# Antibody variants against a gene transfer agent protein

The target, a gene transfer agent protein from Alphaproteobacteria: MNEHVAFFGDGERTFALTPDLIIELERKTGAGIGSLCLRFPEGNFRHAELVEIIRLSLIGGGTTPKEAAALADTYAAKRPLTEPFPIAVAVLQAVWSGTPAPTTEGQALPNG

The starting antibody Fv: VH: EVQLVQSGAEVKKPGSSVKVSCKASGGIFIYYSFSWVRQAPGQGLEWMGVIYVKDGETDYAQKFQGRVTITADESTSTAYMELSSLRSEDTAVYYCARGIWFMRAGALHYWGQGTLVTVSS VL: NFMLTQPHSVSESPGKTVTISCTRSSGSIGSYGVQWYQQRPGSAPTTVIYRNSNRPSGVPDRFSGSIDSSSNSASLTISGLKTEDEADYYCQSIDKSTNVWVFGGGTKLTVL

Computed backbone of the complex, before any changes:
Amino acid sequence: MNEHVAFFGDGERTFALTPDLIIELERKTGAGIGSLCLRFPEGNFRHAELVEIIRLSLIGGGTTPKEAAALADTYAAKRPLTEPFPIAVAVLQAVWSGTPAPTTEGQALPNG
Amino acid sequence: EVQLVQSGAEVKKPGSSVKVSCKASGGIFIYYSFSWVRQAPGQGLEWMGVIYVKDGETDYAQKFQGRVTITADESTSTAYMELSSLRSEDTAVYYCARGIWFMRAGALHYWGQGTLVTVSS
Amino acid sequence: NFMLTQPHSVSESPGKTVTISCTRSSGSIGSYGVQWYQQRPGSAPTTVIYRNSNRPSGVPDRFSGSIDSSSNSASLTISGLKTEDEADYYCQSIDKSTNVWVFGGGTKLTVL
């Protein structure tokens, strides 16, 4: 599972987009995953896209759908963009190139 | 809007060094990669190397290994390419081009205007 | 460690279709993405195709990219040729073993 772990709202949370969740993200946003990966690092995104990446990736990381919706609303949708935005970029990076290895082992997944 | 604005043309003597700057605007600098590509008069494009700003990693074409240094300064949103031990064959237009730091095989979607470096005695 | 070989020049009449080839000397052509760049005289290159067949926003749909695994080549096809398409065209790919970017030698397109 390509995961990102970060402090979010009330504690440390795992964020991951499974293949099924990528499909759901594309359906909900109307944007392809490739487009999201290209646009977000450039600061080119819609607010709803940012919130949906956070919400769905919380679900993929093990948070229940109800809890994920509440966390995304409170700590992404209603917060300054500087807070949720780096998490969304890290989630998209994990989808694109895989999760970087822990520092002591030093190995990322192969890049494309 | 994304812009890459490069420093002006330079005339250099053989054996000296040149440092070309590439100031980026638009977007978020740490999420970028910057490649340097040169084009000698009447010739094709030649990739020199890249920096991935967020990671601080660089890769250089073997031809330039040992002569080229690519750096980035986050505080000024500027990438640099320094080429040492210049020869007449280094006369070229030098371009910076921007990608995304985690897209190691990605396209160079934004290019600077180019900087002419002329090496002559 | 590989080369990308393009014809030196191609020419065709307005309204017709032209295809520019890009043959990879070793390793599979499309595995890590083939990009195509257009360079008009006196200008910086611009991307017309990325990752084999995708068009950036603003690039007309008469530009298309394709891969032929049997000949280990990529092709840029321009239909409905216009005089403003007269330019140099470069293919580009990556050597994954070294992370070095390789450009083809370029093709001068003349629209007669």
């Amino acid at each position: 599972m390509n995961e990102h772990v970060a402090f979010f709202g009330d504690g440390e949370r795992t964020f991951a987009l499974t293949p099924d969740l990528i499909i759901e993200l594309e359906r909900k946003t109307g944007a392809g995953i490739g487009s999201l990966c290209l646009r977000f690092p450039e600061g080119n995104f819609r607010h709803a896209e940012l919130v949906e990446i956070i919400r769905l990736s919380l679900i993929g990381g093990g948070t229940t759908p109800k809890e994920a919706a509440a966390l995304a609303d409170t700590y992404a949708a209603k917060r300054p963009l500087t807070e949720p935005f780096p998490i969304a970029v890290a989630v998209l990076q994990a989808v694109w190139s895989g999760t970087p290895a822990p520092t002591t082992e030093g190995q990322a997944l192969p890049n494309g | 809007e994304v812009q890459l604005v490069q420093s002006g043309a330079e005339v250099k003597k053989p054996g000296s060094s040149v440092k070309v700057s590439c100031k980026a605007s638009g977007g978020i600098f740490i999420y970028y990669s910057f490649s340097w590509v040169r084009q000698a008069p009447g010739q094709g494009l030649e990739w020199m190397g890249v920096i991935y700003v967020k990671d601080g990693e660089t890769d250089y074409a073997q031809k330039f290994q040992g002569r080229v240094t690519i750096t980035a300064d986050e505080s000024t949103s500027t990438a640099y390419m320094e080429l040492s031990s210049l020869r007449s064959e280094d006369t070229a237009v030098y371009y910076c081009a921007r990608g995304i730091w985690f897209m190691r095989a990605g396209a160079l979607h934004y290019w600077g205007q180019g900087t002419l470096v002329t090496v002559s005695s | 460690n590989f080369m990308l070989t393009q014809p030196h020049s191609v020419s065709e009449s307005p309204g017709k279709t032209v295809t520019i080839s890009c043959t990879r000397s070793s390793g599979s052509i499309g595995s890590y993405g083939v990009q195509w760049y257009q360079q008009r005289p006196g200008s910086a290159p611009t991307t017309v195709i990325y990752r084999n067949s995708n068009r950036p926003s603003g690039v007309p749909d008469r530009f298309s990219g394709s891969i032929d695994s049997s000949s280990n080549s990529a092709s840029l096809t321009i239909s409905g040729l216009k005089t403003e398409d007269e330019a140099d065209y470069y293919c580009q790919s990556i050597d994954k073993s070294t992370n070095v970017w390789v450009f083809g030698g370029g093709t001068k397109l003349t629209v007669l």

Heavy-chain residues carry the prefix H:, light-chain residues L:, and target residues none. Numbering runs sequentially along each chain. The site is a largely helical, hydrophobic patch comprising Cys37, Leu38, Pro41, Phe85, Val89 and Trp96, along with the polar Glu42 and Gln93. All structures here are modelled, and all effects on binding are predicted from them rather than measured. Each step is compared with the baseline, the best design so far.

1. H:Phe102, in CDR-H3, rests against Pro41, Gln93 and Trp96. Would the H:F102M variant bind less well than the baseline? Yes, it is predicted to bind far less well. No reliable binding mode emerges, which suggests that a flexible methionine cannot stand in for the flat aromatic ring.

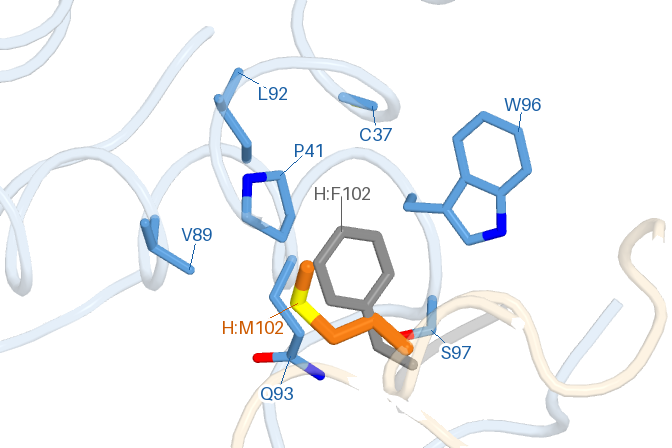
H:F102M laid onto the baseline pose near Pro41, Gln93 and Trp96, with the old side chain gray, the new one orange and target residues blue. Here and below, any dashes link polar atoms that lie close in one sampled model; some don't hold up in repeat predictions, and the text doesn't count them.

2. H:Met103 lies against Cys37, Leu38 and Trp96, while L:Asn99, in CDR-L3, has no consistent contact. If we swap in H:M103I and L:N99S, does the binder hold on any differently? Yes, its predicted hold is much weaker, and its placement becomes uncertain. Losing methionine's packing is the likelier cause, but this step cannot separate the two replacements.

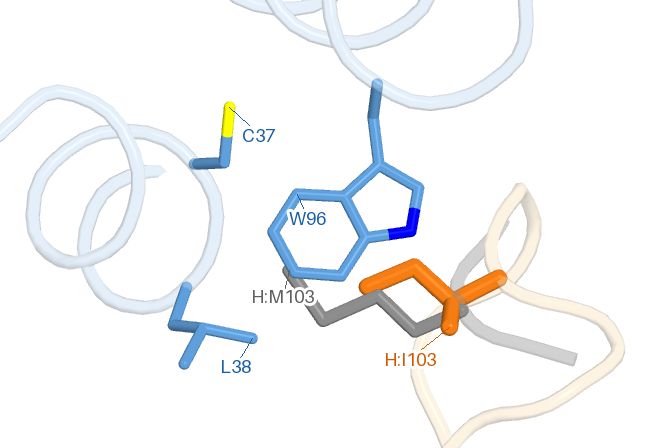
H:M103I with Cys37, Leu38 and Trp96.

3. How is binding affected by H:F102L, which puts leucine where the ring meets Pro41, Gln93 and Trp96? Very negatively, in the prediction, and the complex has no dependable arrangement. Since leucine and methionine both fall short, hydrophobicity alone seems insufficient here: the ring's size and shape probably matter.

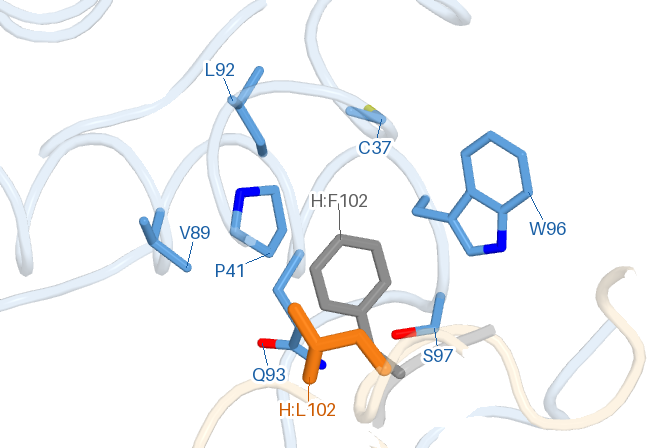
H:F102L laid onto the baseline pose near Pro41, Gln93 and Trp96.

4. H:Tyr32, in CDR-H1, only grazes Pro41 and Glu42. What happens to affinity when H:Y32F is introduced? Predicted affinity rises, and the replacement joins the baseline. H:Phe32 now packs against both residues, and H:Ile28 gains a hydrogen bond between its backbone and that of Pro41, although H:Arg98 loses its packing against Glu42. Removing the hydroxyl may let the loop settle closer.

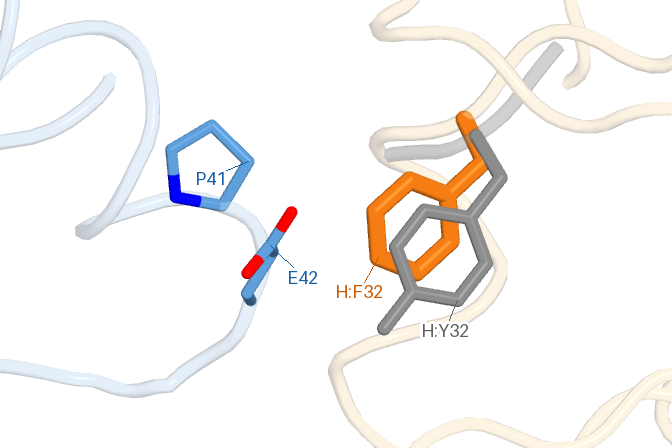
H:Y32F with Pro41 and Glu42.

5. H:Ile100, in CDR-H3, sits against Leu38 and Pro41. After H:I100W, does binding go down? Yes, computed binding drops steeply. The antibody can no longer be placed with confidence, perhaps because the bulky indole overfills a space that suits isoleucine.

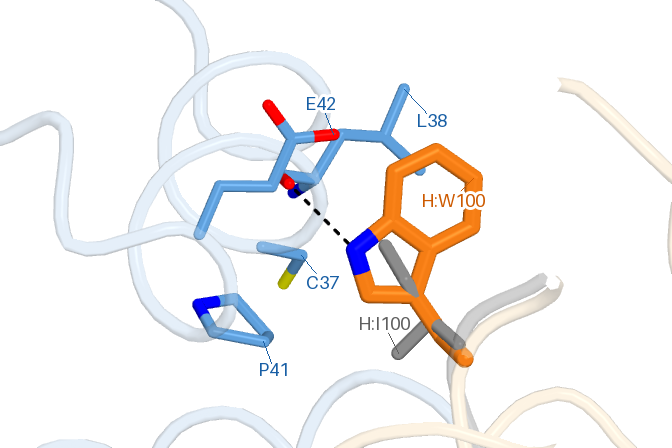
H:I100W with Cys37, Leu38, Pro41 and Glu42.

6. H:Ile28 contacts Phe85 and bonds through its backbone to Pro41, while H:Tyr110 brushes Glu42. Would a variant with H:I28Y and H:Y110V bind less well than the baseline? No, it is predicted to bind better, and both replacements are kept. H:Tyr28 retains the old contacts and adds Gly43, while H:Val110 has no lasting contact. Elsewhere, H:Val2 and H:Arg98 gain packing against Glu42 and H:His109 against Leu38, while H:Phe102 loses Pro41. The larger residue at H:28 may cover more surface, and the smaller one at H:110 may make room for its neighbours, but neither can be credited alone.

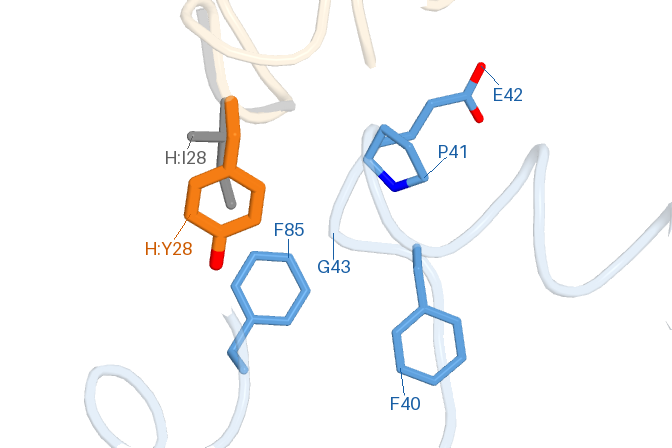
H:I28Y with Pro41, Gly43 and Phe85.

7. H:Met103 still meets Cys37, Leu38 and Trp96, and L:Val100 has no regular partner on the target. With H:M103P and L:V100A, does the binder's hold change? Yes, it is expected to weaken greatly, and no trustworthy pose remains. Proline shortens the side chain and constrains the backbone, which could distort CDR-H3, though the light-chain replacement may contribute.

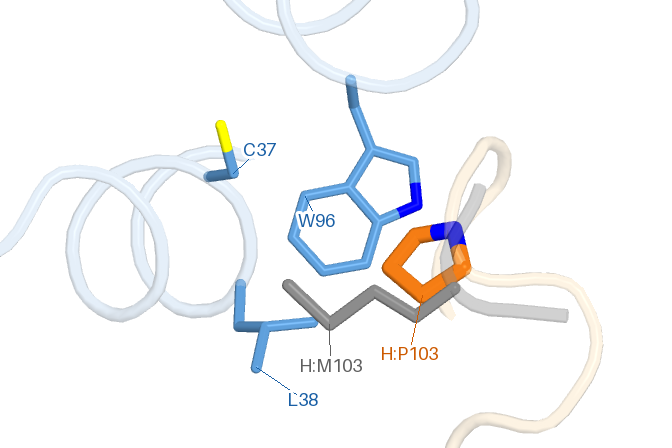
H:M103P with Cys37, Leu38 and Trp96.

8. How is binding affected by H:M103I alone, at that same contact with Cys37, Leu38 and Trp96? Negatively, according to the prediction. The pose shifts, and isoleucine keeps Leu38 and Trp96 but loses Cys37. Methionine's longer, unbranched chain probably supplies reach that isoleucine lacks. The loss is milder than in step 2, but the baseline has also changed, so the difference cannot be assigned to L:N99S.

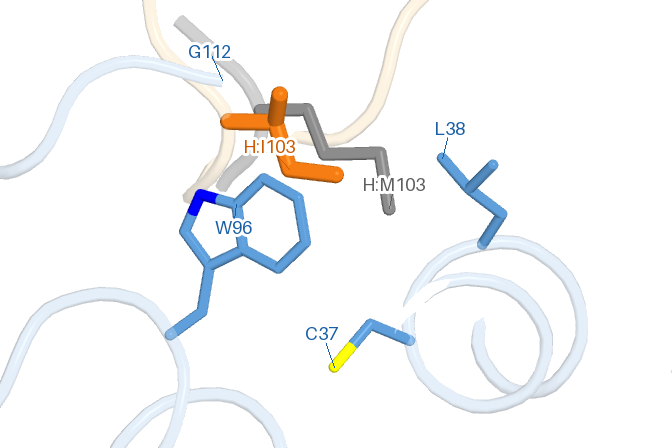
H:M103I with Cys37, Leu38, Trp96 and Gly112.

9. H:Phe102 now lies against Cys37, Gln93 and Trp96, beside H:Met103 on Cys37, Leu38 and Trp96. What happens to affinity when H:F102N and H:M103W arrive together? Predicted affinity falls sharply, leaving no well-defined complex. A small polar amide probably forfeits the ring's packing, and tryptophan may crowd the adjoining space, but their separate effects are unknown.

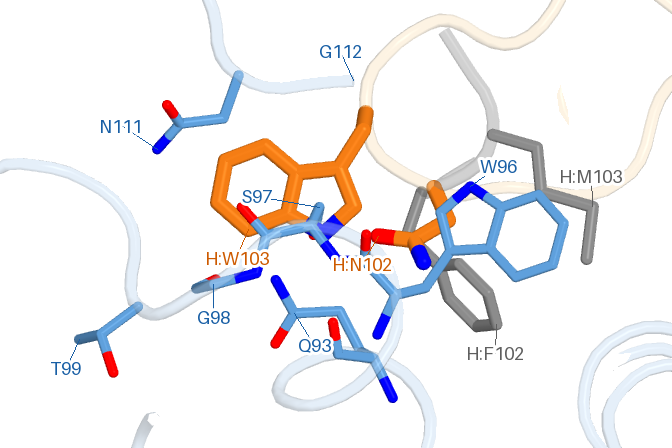
H:F102N and H:M103W laid onto the baseline pose near Gln93, Trp96 and Ser97.

10. H:Gly27, in CDR-H1, skims Pro41, Glu42 and Gly43. Does binding go down after H:G27A? Yes, modelled binding goes down a long way. Alanine still brushes Pro41 and Glu42, but H:Tyr28 loses its backbone hydrogen bond to Pro41, and H:Val2 its packing against Glu42. Glycine may permit a backbone shape or close approach that even one added methyl group prevents.

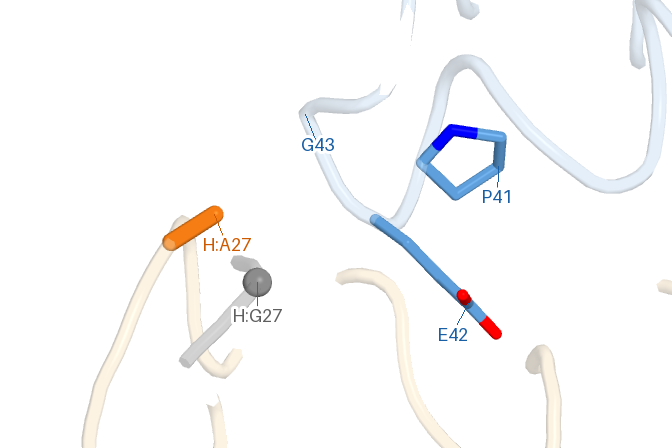
H:G27A with Pro41, Glu42 and Gly43.

11. L:Asn99 makes no stable contact with the target. Would the L:N99L variant bind less well than the baseline? No, it is predicted to bind about as well, and the baseline stays. The pose shifts and leucine just reaches Gln107, outside the main patch, in a contact probably too slight to matter.

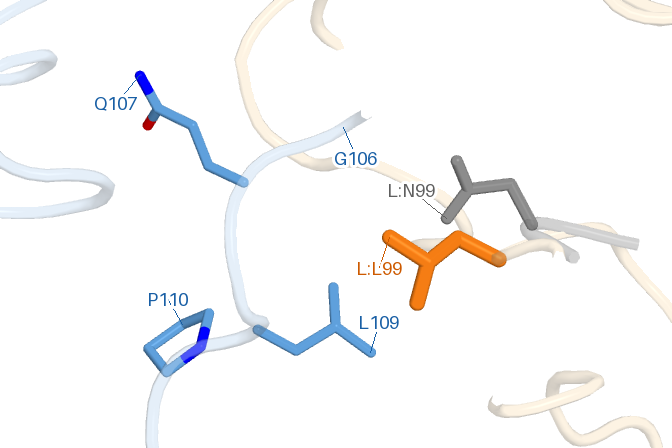
L:N99L with Gly106, Gln107, Leu109 and Pro110.

12. The framework residue L:Tyr50 leans on Leu38. If we swap in L:Y50F, does the binder hold on any differently? Not really: its predicted hold is much the same, so tyrosine stays. Phenylalanine keeps Leu38 and adds Trp96 without evident benefit. The ring appears to do the packing, with the hydroxyl dispensable.

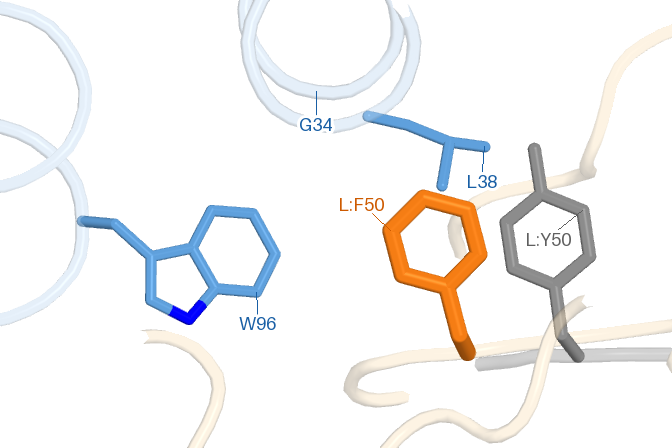
L:Y50F with Gly34, Leu38 and Trp96.

13. H:Trp101 covers Val89 and Gln93, and L:Arg51, in CDR-L2, lies against Trp96. How is binding affected by H:W101R with L:R51F? Predicted binding suffers badly. H:Arg101 loses Val89 and only grazes Gln93, whereas L:Phe51 keeps Trp96 and H:Phe102 gains Leu92. Trading a broad indole for a charged chain beside hydrophobic Val89 is a plausible cause, though losing the light-chain arginine could also count.

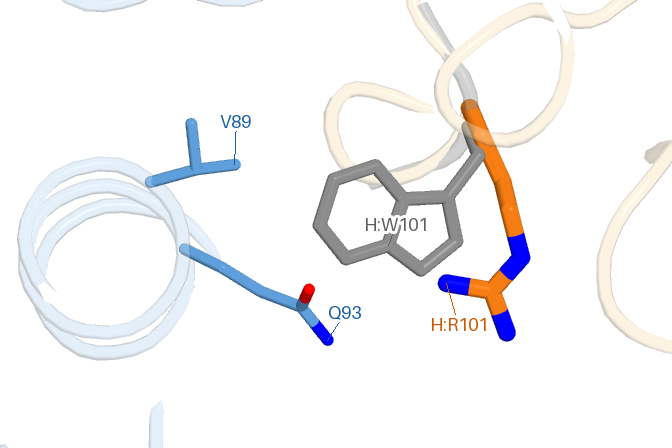
H:W101R with Val89 and Gln93.

14. H:Ala105, in CDR-H3, has no persistent target contact. What happens to affinity when H:A105D is introduced? Computed affinity rises, and the replacement is kept. Aspartate touches Trp96 only lightly, but the backbone of H:Met103 gains a hydrogen bond to that residue, while H:Val2 and H:Arg98 lose packing against Glu42. The benefit may be indirect, with aspartate favoring a loop shape that allows the new bond.

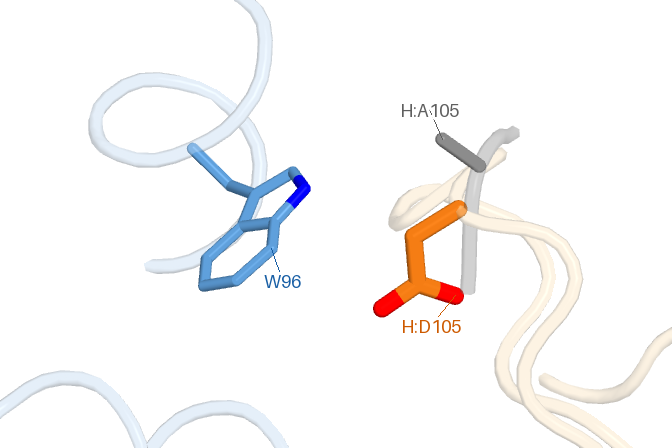
H:A105D with Trp96.

The best design overall carries H:I28Y, H:Y32F, H:A105D and H:Y110V. It is predicted to bind far better than the start, with a confidently modelled interface.

Its sequence: VH: EVQLVQSGAEVKKPGSSVKVSCKASGGYFIYFSFSWVRQAPGQGLEWMGVIYVKDGETDYAQKFQGRVTITADESTSTAYMELSSLRSEDTAVYYCARGIWFMRDGALHVWGQGTLVTVSS VL: NFMLTQPHSVSESPGKTVTISCTRSSGSIGSYGVQWYQQRPGSAPTTVIYRNSNRPSGVPDRFSGSIDSSSNSASLTISGLKTEDEADYYCQSIDKSTNVWVFGGGTKLTVL

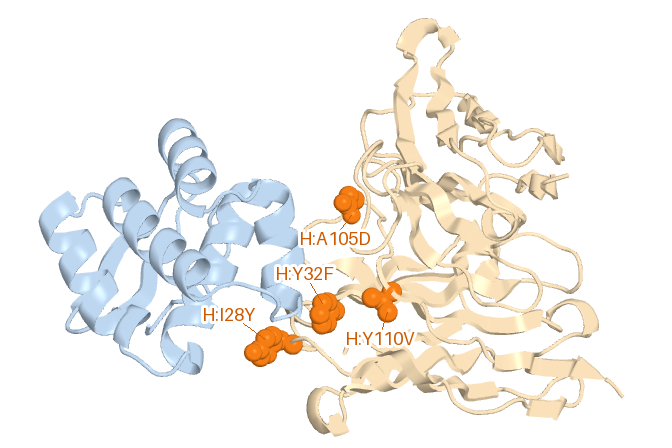
The whole final complex, with the target pale blue, the binder pale orange and side chains that differ from the start as orange spheres.

For this target, the predictions favor a hydrophobic run in CDR-H3: compact H:Ile100 on Leu38 and Pro41, broad H:Trp101 on Val89 and Gln93, aromatic H:Phe102 on Cys37, Gln93 and Trp96, and long, unbranched H:Met103 on Cys37, Leu38 and Trp96. Nearby, they prefer aspartate to alanine at H:105. Supporting contacts include a salt bridge from H:Arg98 to Glu42, L:Arg51 on Trp96, and H:His109 and either tyrosine or phenylalanine at L:50 on Leu38.

In CDR-H1, they favor a close approach to Pro41, with glycine at H:27, phenylalanine at H:32 and tyrosine at H:28, the last tested only alongside valine at H:110. H:Tyr31 adds a ring across Pro41, Phe85 and Val89. The predictions argue against a side chain at H:27, great bulk at H:100, a nonaromatic residue at H:102, branching at H:103 and, less certainly, proline or tryptophan at H:103 or a charge at H:101.